# Designing a nanobody against ferric uptake regulation protein

The target is the ferric uptake regulation protein of Dyadobacter koreensis.

Target sequence: MILSDEIKNYCTSKNLRCTNNRLMLADYLQKLEGKAEADTLYMMFRKNGIKISPATIYQMLDWMVRQGFVTRIPGDNRRNVYCVQPGPMVS

Starting nanobody, numbered sequentially along its chain: EVQLVESGGGLVQPGGSLRLSCVGSGRTLSGYNLGWYRQAPGQEPEFLARILVGGVTRYADSVKGRFTISRDLAKSTVYLQMDYLKPEDTAVYYCNAFDPLRAREAWGQGTQVTVSS

Structure prediction before any mutation:
């Protein structure tokens, strides 16, 4: 499963615009094995020379959470961790 | 808090079909990733299918093409259509609701599916 393809197909099926930044965010998250803080994702955009505000990162992550692509988990330092729901879930 | 109750299990011949239902109560299902799992005796639980909050579906390779997940949010119900059933599909089937905003989940009690010749 490739997360950015999944998101692109979803947006197309709903006749929604799918920004390149959203697809890149999905790719970065997948490179981090489906789990990252927003700050880490922001730094990956910066390292690749892409100007983006932290607010936009949070807006894109929130959208992914609302659609169910990722979940928001409280982190140790009161920073949220964003995680793709893994395959088999054992209660 | 959401409560889940599965139904539709039973005895079926190989090659047959069953449709499982899972009714949610207490909260609407619209905010949940909804899924189906199964567990045979002495086995670890196996993921089968999931429908995300936005409607995207995911399937385990073992059931892709035979099982179909769907939902009717107005009826607070998620379904698993199971076609071309095999004896290896014999298990207790559980539905699951996962809240991606709060990272919390609920499980049903399970429904038995037995596929025997």
């Amino acid at each position: 499963m490739i997360l950015s393809d999944e998101i692109k197909n979803y947006c197309t099926s709903k006749n929604l615009r799918c920004t390149n930044n959203r697809l890149m965010l999905a790719d970065y998250l997948q490179k981090l094995e489906g789990k990252a803080e927003a700050d880490t994702l922001y730094m990956m955009f910066r390292k690749n020379g892409i100007k983006i505000s932290p607010a936009t990162i949070y807006q894109m992550l929130d959208w992914m959470v609302r659609q169910g692509f990722v979940t928001r988990i409280p982190g140790d330092n009161r920073r949220n961790v964003y995680c793709v729901q893994p395959g088999p879930m054992v209660s | 808090e959401v409560q889940l109750v599965e139904s539709g299990g039973g005895l079926v011949q190989p090659g047959g079909s069953l449709r499982l239902s899972c009714v949610g109560s207490g909260r609407t299902l619209s905010g949940y990733n909804l899924g189906w799992y199964r567990q045979a005796p002495g086995q670890e639980p196996e993921f089968l299918a999931r429908i995300l909050v936005g409607g995207v579906t995911r399937y385990a390779d073992s059931v892709k093409g035979r099982f179909t997940i769907s939902r009717d949010l107005a009826k607070s119900t998620v379904y698993l259509q199971m076609d071309y059933l095999k004896p290896e599909d014999t298990a207790v089937y559980y539905c699951n609701a996962f809240d991606p905003l709060r990272a919390r989940e609920a499980w049903g009690q399970g429904t038995q599916v037995t596929v025997s010749s």

Every structure and change in binding here is predicted rather than measured.

## The CDR2 and CDR3 loops

Q: Trial 1. True or false: the binder mutations Leu52Val, Val56Leu and Pro100Asn weaken predicted binding.

A: True, it becomes far weaker, so the starting nanobody remains the working design. Leu52 rests on target Gly68 and Phe69, Val56 on target Glu6, Tyr10 and Phe69, and Pro100 on target Thr71. The variant cannot be placed reliably, so its contacts are unknown.

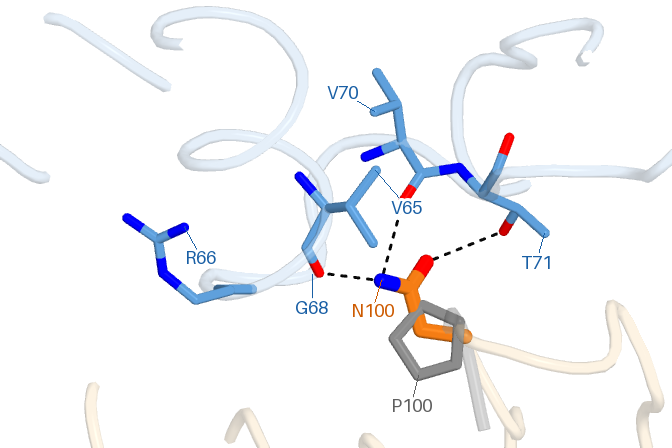
Pro100Asn near target Val65, Gly68 and Thr71, with the old side chain gray, the new one orange and target residues blue. Only one of the repeated predictions is pictured each time, with dashes for its possible hydrogen bonds; a bond that most other predictions lack is treated as absent in the text.

Q: Trial 2. What do Phe98Leu, Leu101Gln and Arg104Lys do to affinity?

A: They raise predicted affinity greatly, and all three enter the working design. Leu98 keeps phenylalanine's packing against target Thr71 but not Gln85. Gln101 lies against target Val65, as leucine does, and neither residue at 104 makes steady contact. Binder Pro100 loses a backbone hydrogen bond to target Thr71. These contacts do not explain the gain.

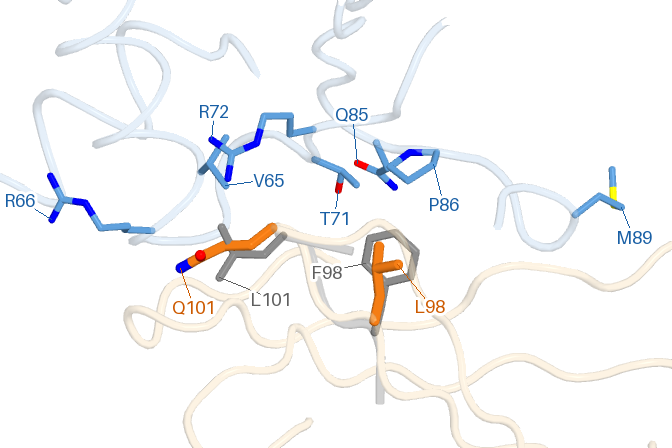
Phe98Leu and Leu101Gln near target Val65, Thr71 and Gln85.

Q: Trial 3. How would Leu52Val, Gly54Arg and Glu105Tyr change the interaction?

A: They would weaken it sharply in the model, and are dropped. No dependable pose emerges. Valine may fall short of target Gly68 and Phe69, while arginine may crowd the backbone hydrogen bond between Gly54 and target Gln67. Glu105 has no steady contact to lose.

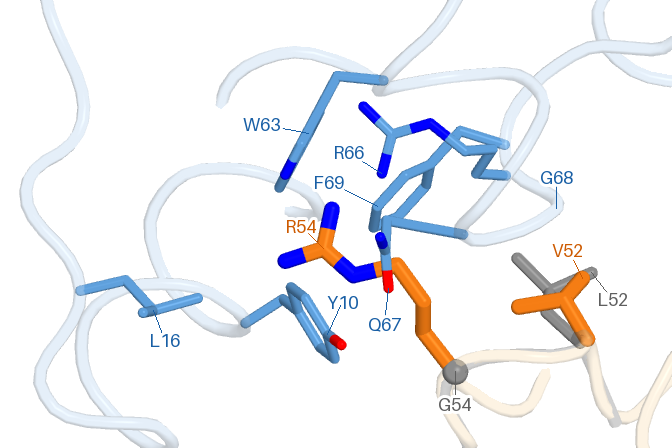
Leu52Val and Gly54Arg, overlaid on the earlier pose, near target Gln67, Gly68 and Phe69.

Q: Trial 4. Do Gln101Ala, Ala103Gly and Glu105Asn leave the target bound more firmly than the working design does?

A: No, far less firmly by prediction, so they are discarded. The first two trim side chains that touch target Val65 and Ile73, respectively. With no reliable structure for the variant, the loss cannot be traced to one mutation.

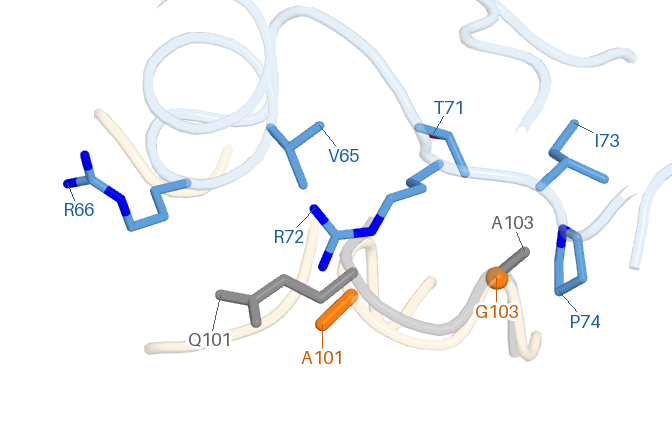
Gln101Ala and Ala103Gly, overlaid on the earlier pose, near target Val65 and Ile73.

Q: Trial 5. Statement: Leu52Met, Gly54Ser and Leu98Gly would impair recognition of the target. True?

A: True, predicted recognition suffers badly, and the working design stands. Glycine removes the side chain that meets target Thr71, and methionine puts a more flexible chain by target Gly68 and Phe69. Either could loosen the fit, but the new pose is uncertain.

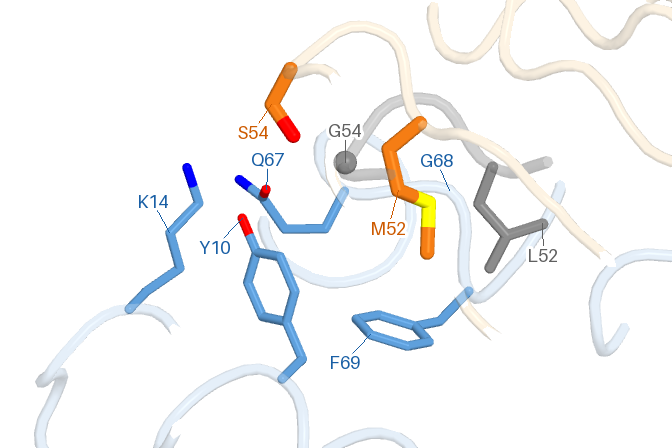
Leu52Met and Gly54Ser near target Gln67, Gly68 and Phe69.

Q: Trial 6. True or false: Asp99Thr, Pro100Gln and Ala103Gln make a weaker binder.

A: True, it is predicted to be much weaker, and none is kept. Asp99 only grazes target Thr71, and Ala103 meets target Ile73. Pro100 nestles against target Gly68 and Thr71 and forms a backbone hydrogen bond with target Arg72. Proline's ring may hold CDR3 in shape for that bond, though the variant gives no trustworthy pose to check.

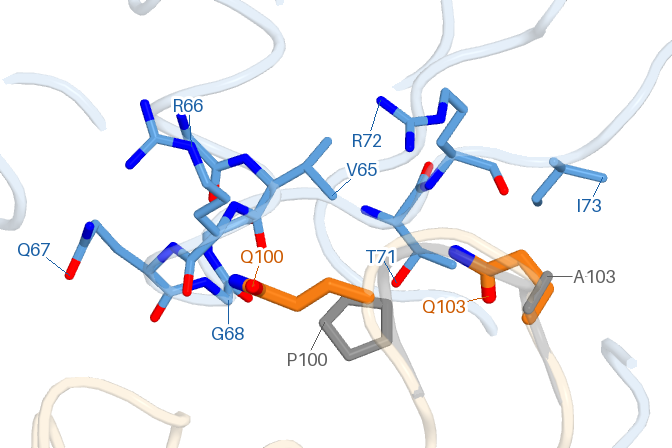
Pro100Gln and Ala103Gln, overlaid on the earlier pose, near target Thr71, Arg72 and Ile73.

Q: Trial 7. What do Pro100Lys, Gln101Ala and Ala103Gly do to affinity?

A: They lower computed affinity steeply and are set aside. The binder finds no clear placement. Removing a proline while adding a glycine may leave CDR3 too mobile, and alanine offers target Val65 less surface.

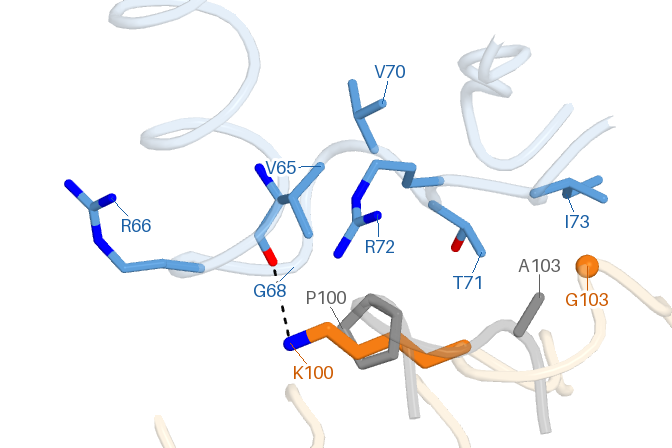
Pro100Lys and Ala103Gly near target Thr71, Arg72 and Ile73.

## Binder position 53 and the surrounding loops

Q: Trial 8. How would Val53Ile change the interaction?

A: It would strengthen it, by prediction, and Ile53 joins the working design. Valine sits against target Gly68, whereas isoleucine only brushes target Arg66, Gln67 and Gly68. Binder Phe47 and Glu105 gain packing on target Gln85 and Met89, respectively, while binder Arg50, Leu98 and Pro100 lose some. The benefit may come from this resettling of the interface.

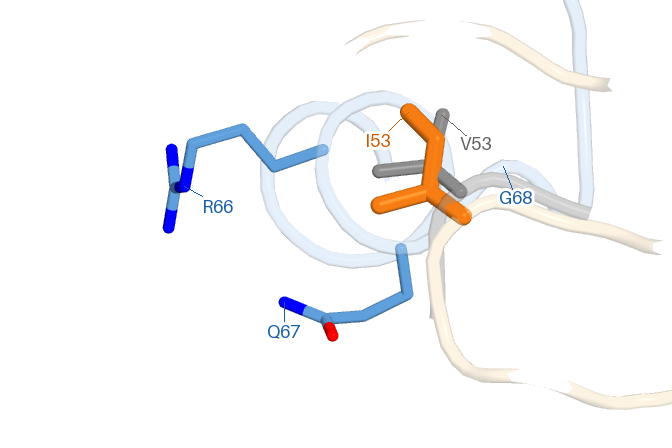
Val53Ile near target Arg66, Gln67 and Gly68.

Q: Trial 9. Is the target held more firmly with Arg50Ser, Leu98Glu and Ala103Ile?

A: No, the modelled hold is far looser, and they are dropped. Serine is probably too short for Arg50's hydrogen bond to target Gln85. Glutamate brings charge near target Thr71 and Pro86, and isoleucine adds bulk by target Ile73. Where they settle is unresolved.

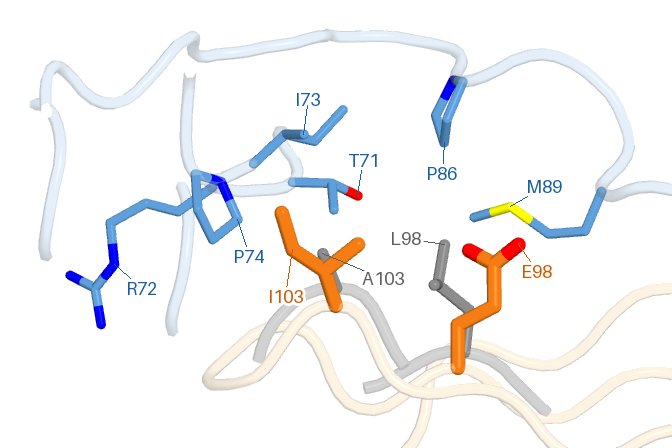
Leu98Glu and Ala103Ile, overlaid on the earlier pose, near target Thr71, Ile73 and Pro86.

Q: Trial 10. Statement: Glu105Tyr would impair recognition. True?

A: True, predicted recognition is severely impaired, so Glu105 stays. Glutamate lies against target Met89, and with tyrosine no reliable complex emerges. The aromatic ring may be too bulky here, which could also contribute to the result of trial 3.

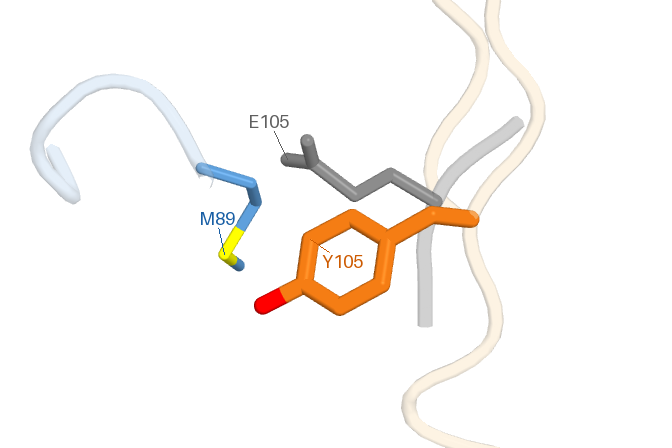
Glu105Tyr, overlaid on the earlier pose, near target Met89.

Q: Trial 11. True or false: Asn33Thr, Val56Phe and Pro100Asn weaken binding.

A: True, computed binding is far weaker, and none is adopted. Asn33 in CDR1 hydrogen-bonds to the backbone of target Gly68, which threonine may not reach. Phenylalanine may crowd target Glu6, Tyr10 and Phe69, and the proline is again lost. The pose is too uncertain to separate these effects.

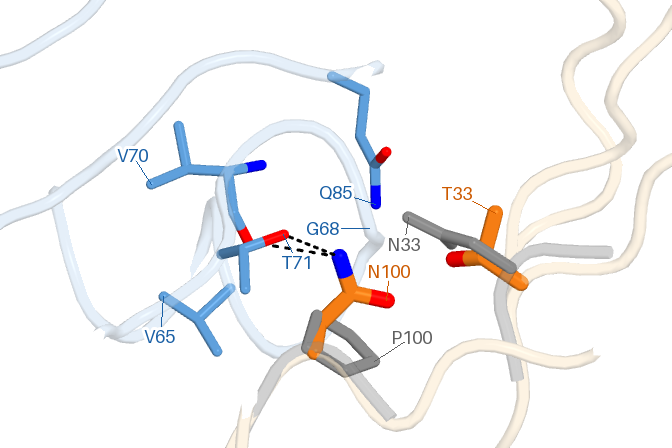
Asn33Thr and Pro100Asn near target Gly68, Thr71 and Gln85.

Q: Trial 12. What do Leu52Val, Gly54Glu and Leu98Arg do to affinity?

A: They lower predicted affinity greatly and are discarded. The side chain on target Gly68 and Phe69 shortens, while charged chains arrive near target Gln67 and Thr71. Poorer packing or crowding is plausible, but there is no dependable structure to show either.

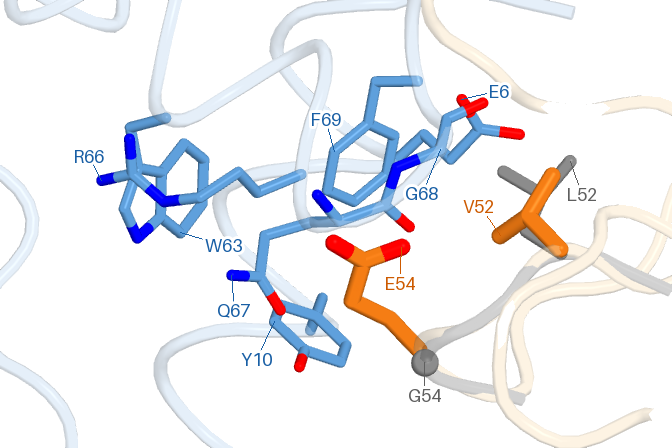
Leu52Val and Gly54Glu, overlaid on the earlier pose, near target Tyr10, Gln67 and Phe69.

Q: Trial 13. How would Ile53Thr change the interaction?

A: It would greatly weaken the modelled interaction, so Ile53 stays. Threonine turns light contacts into hydrogen bonds to the backbone of target Arg66, Gln67 and Gly68, and binder Leu98 and Pro100 gain packing. However, binder Phe47 loses its packing and Arg50 its hydrogen bond with target Gln85, and binder Arg58 loses its bond to target Phe69. The hydroxyl may gain local bonds at the expense of the wider fit, consistent with nonpolar valine and isoleucine both faring better.

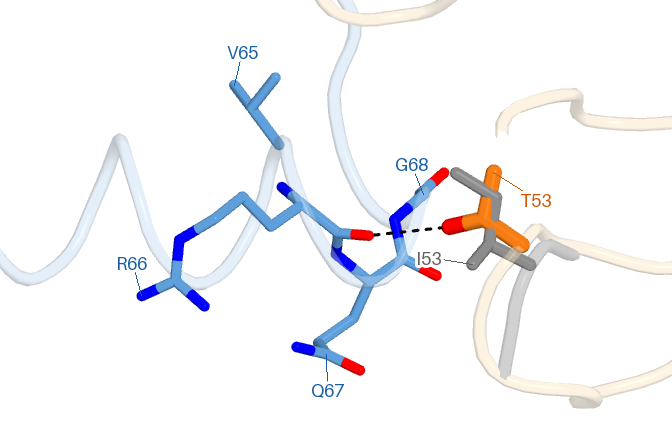
Ile53Thr near target Arg66, Gln67 and Gly68.

## Binder positions 54 and 58, with CDR3

Q: Trial 14. Do Leu52Phe, Arg58His and Ala103Leu leave the target more firmly bound?

A: No, much less firmly in the prediction, and they are dropped. Arg58 packs against target Met1 and Glu6, forms a salt bridge with that glutamate, and hydrogen-bonds to target Gln85 and the backbone of target Phe69 and Val84. Shorter, mostly neutral histidine probably cannot do the same. The other mutations add bulk, and the variant's placement is unclear.

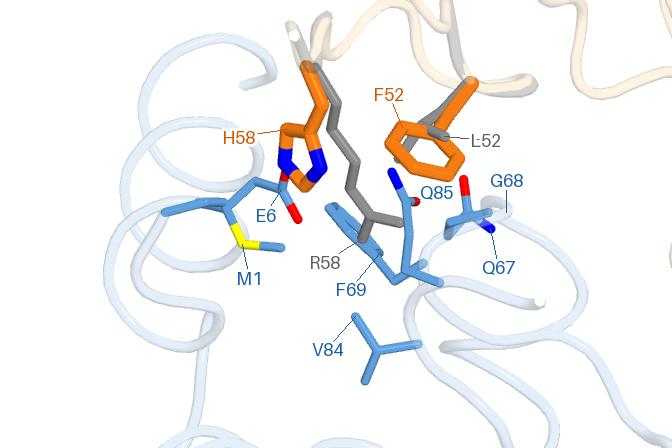
Leu52Phe and Arg58His, overlaid on the earlier pose, near target Glu6, Phe69 and Gln85.

Q: Trial 15. Statement: Gly54Ala would impair recognition. True?

A: Not true; predicted recognition stays about steady, and the working design is unchanged. Alanine keeps the backbone bond to target Gln67 and adds packing on target Tyr10, Gln67 and Phe69. Binder Ile53 and Leu98 also gain packing, but Phe47 and Glu105 lose theirs on target Gln85 and Met89. Gains and losses may cancel.

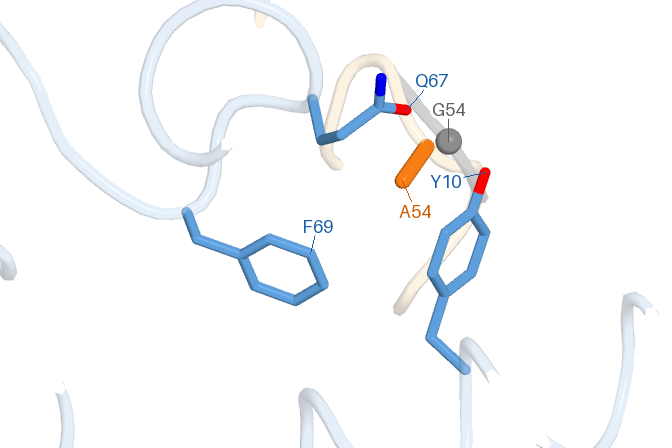
Gly54Ala near target Tyr10, Gln67 and Phe69.

Q: Trial 16. True or false: Arg50Leu, Arg58Val and Glu105Gly make a weaker binder.

A: True, a far weaker one is predicted, and none is kept. No reliable pose is found. Nonpolar side chains cannot replace the arginines' hydrogen bonds to target Gln85 or the salt bridge to target Glu6, and glycine has no side chain for target Met89. These losses probably contribute.

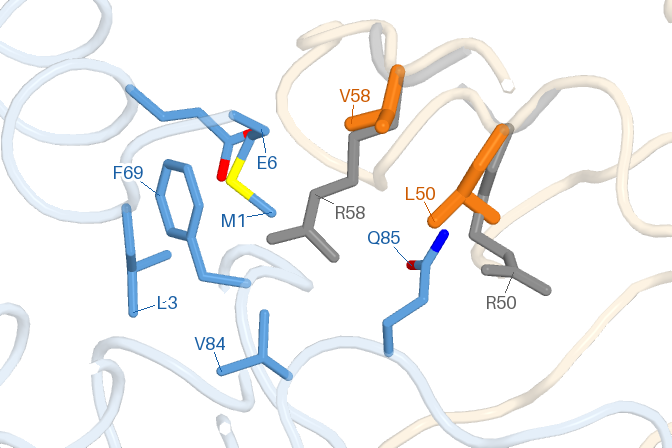
Arg50Leu and Arg58Val, overlaid on the earlier pose, near target Glu6, Val84 and Gln85.

Q: Trial 17. What do Gly54Ala, Ala103Gly and Glu105Gln do to affinity?

A: They raise predicted affinity, and all three enter the working design. Ala54 keeps its backbone bond and adds packing on target Tyr10 and Gln67. Position 103 trades packing on target Ile73 for a backbone hydrogen bond with target Arg72. Position 105 trades packing on target Met89 for a hydrogen bond to the backbone of target Gly87. Binder Leu98 and Pro100 gain packing on target Pro86 and Gly68, respectively. Since Gly54Ala alone changes little, the CDR3 mutations likely matter, separately or in combination with it.

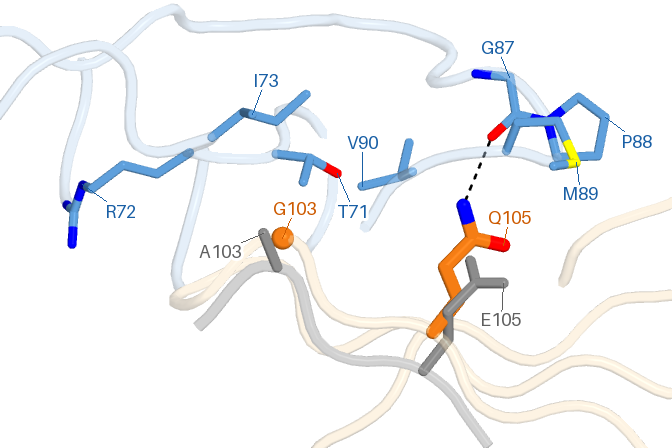
Ala103Gly and Glu105Gln near target Arg72, Ile73, Gly87 and Met89.

Q: Trial 18. How would Arg58Lys change the interaction?

A: It would weaken the computed interaction, so Arg58 stays. Lysine preserves the salt bridge to target Glu6 but loses the packing on target Met1 and Glu6 and the hydrogen bonds to target Phe69, Val84 and Gln85. Charge alone seems insufficient: arginine's broad guanidinium group can bridge partners that lysine's single amine cannot.

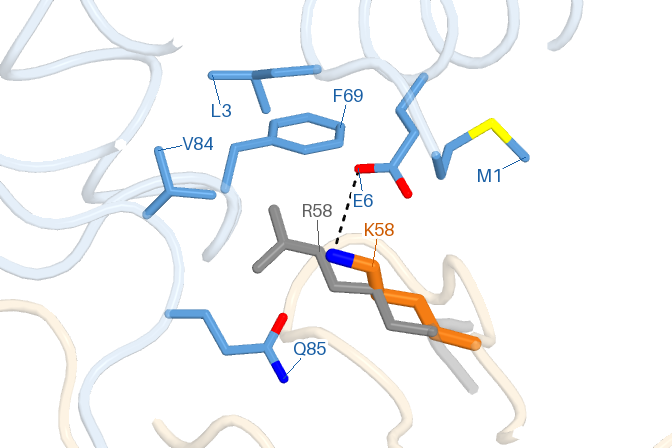
Arg58Lys near target Met1, Glu6, Phe69, Val84 and Gln85.

Q: Trial 19. Is the target bound more firmly with Leu52Thr, Val56Thr and Pro100Ile?

A: No, far less firmly according to the model, and they are discarded. The threonines bring hydroxyls into nonpolar packing around target Phe69, and isoleucine lacks proline's backbone restraint beside target Thr71 and Arg72. Any of them might contribute, as the new contacts cannot be determined.

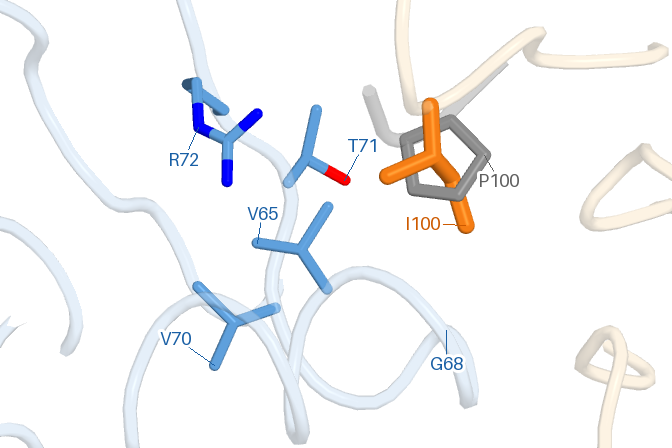
Pro100Ile, overlaid on the earlier pose, near target Gly68, Thr71 and Arg72.

## The whole interface

The best design comes from trial 17 and is predicted to bind far better than the start, with a confidently modelled interface. It carries Val53Ile, Gly54Ala, Phe98Leu, Leu101Gln, Ala103Gly, Arg104Lys and Glu105Gln.

Final sequence: EVQLVESGGGLVQPGGSLRLSCVGSGRTLSGYNLGWYRQAPGQEPEFLARILIAGVTRYADSVKGRFTISRDLAKSTVYLQMDYLKPEDTAVYYCNALDPQRGKQAWGQGTQVTVSS

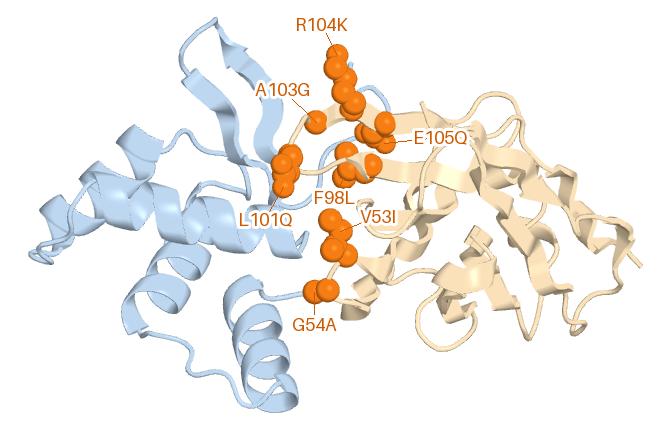
The final complex, with the target pale blue, the binder pale orange and side chains that differ from the start as orange spheres.

In CDR2, the predictions favor modest nonpolar side chains over target Tyr10 and Gln67 to Phe69: Leu52, Ile53, Val56, and alanine or glycine at 54. They favor arginine at 58, which combines a salt bridge to target Glu6 with a hydrogen-bond network. Binder Asn33 and Arg50 supply hydrogen bonds to target Gly68 and Gln85, while framework Tyr37, Pro45 and Trp107 pack around target Pro88.

In CDR3, they favor Pro100 and Gly103 pairing with the backbone of target Arg72, Leu98 and Gln101 resting on target Pro86 and Val65, and polar Gln105 reaching target Gly87.

The clearest things to avoid, in these predictions, are threonine at 53, lysine at 58 and tyrosine at 105, each tested alone. Every variant replacing Leu52 or Pro100 also fares far worse, so keeping both is prudent, although neither is ever changed by itself.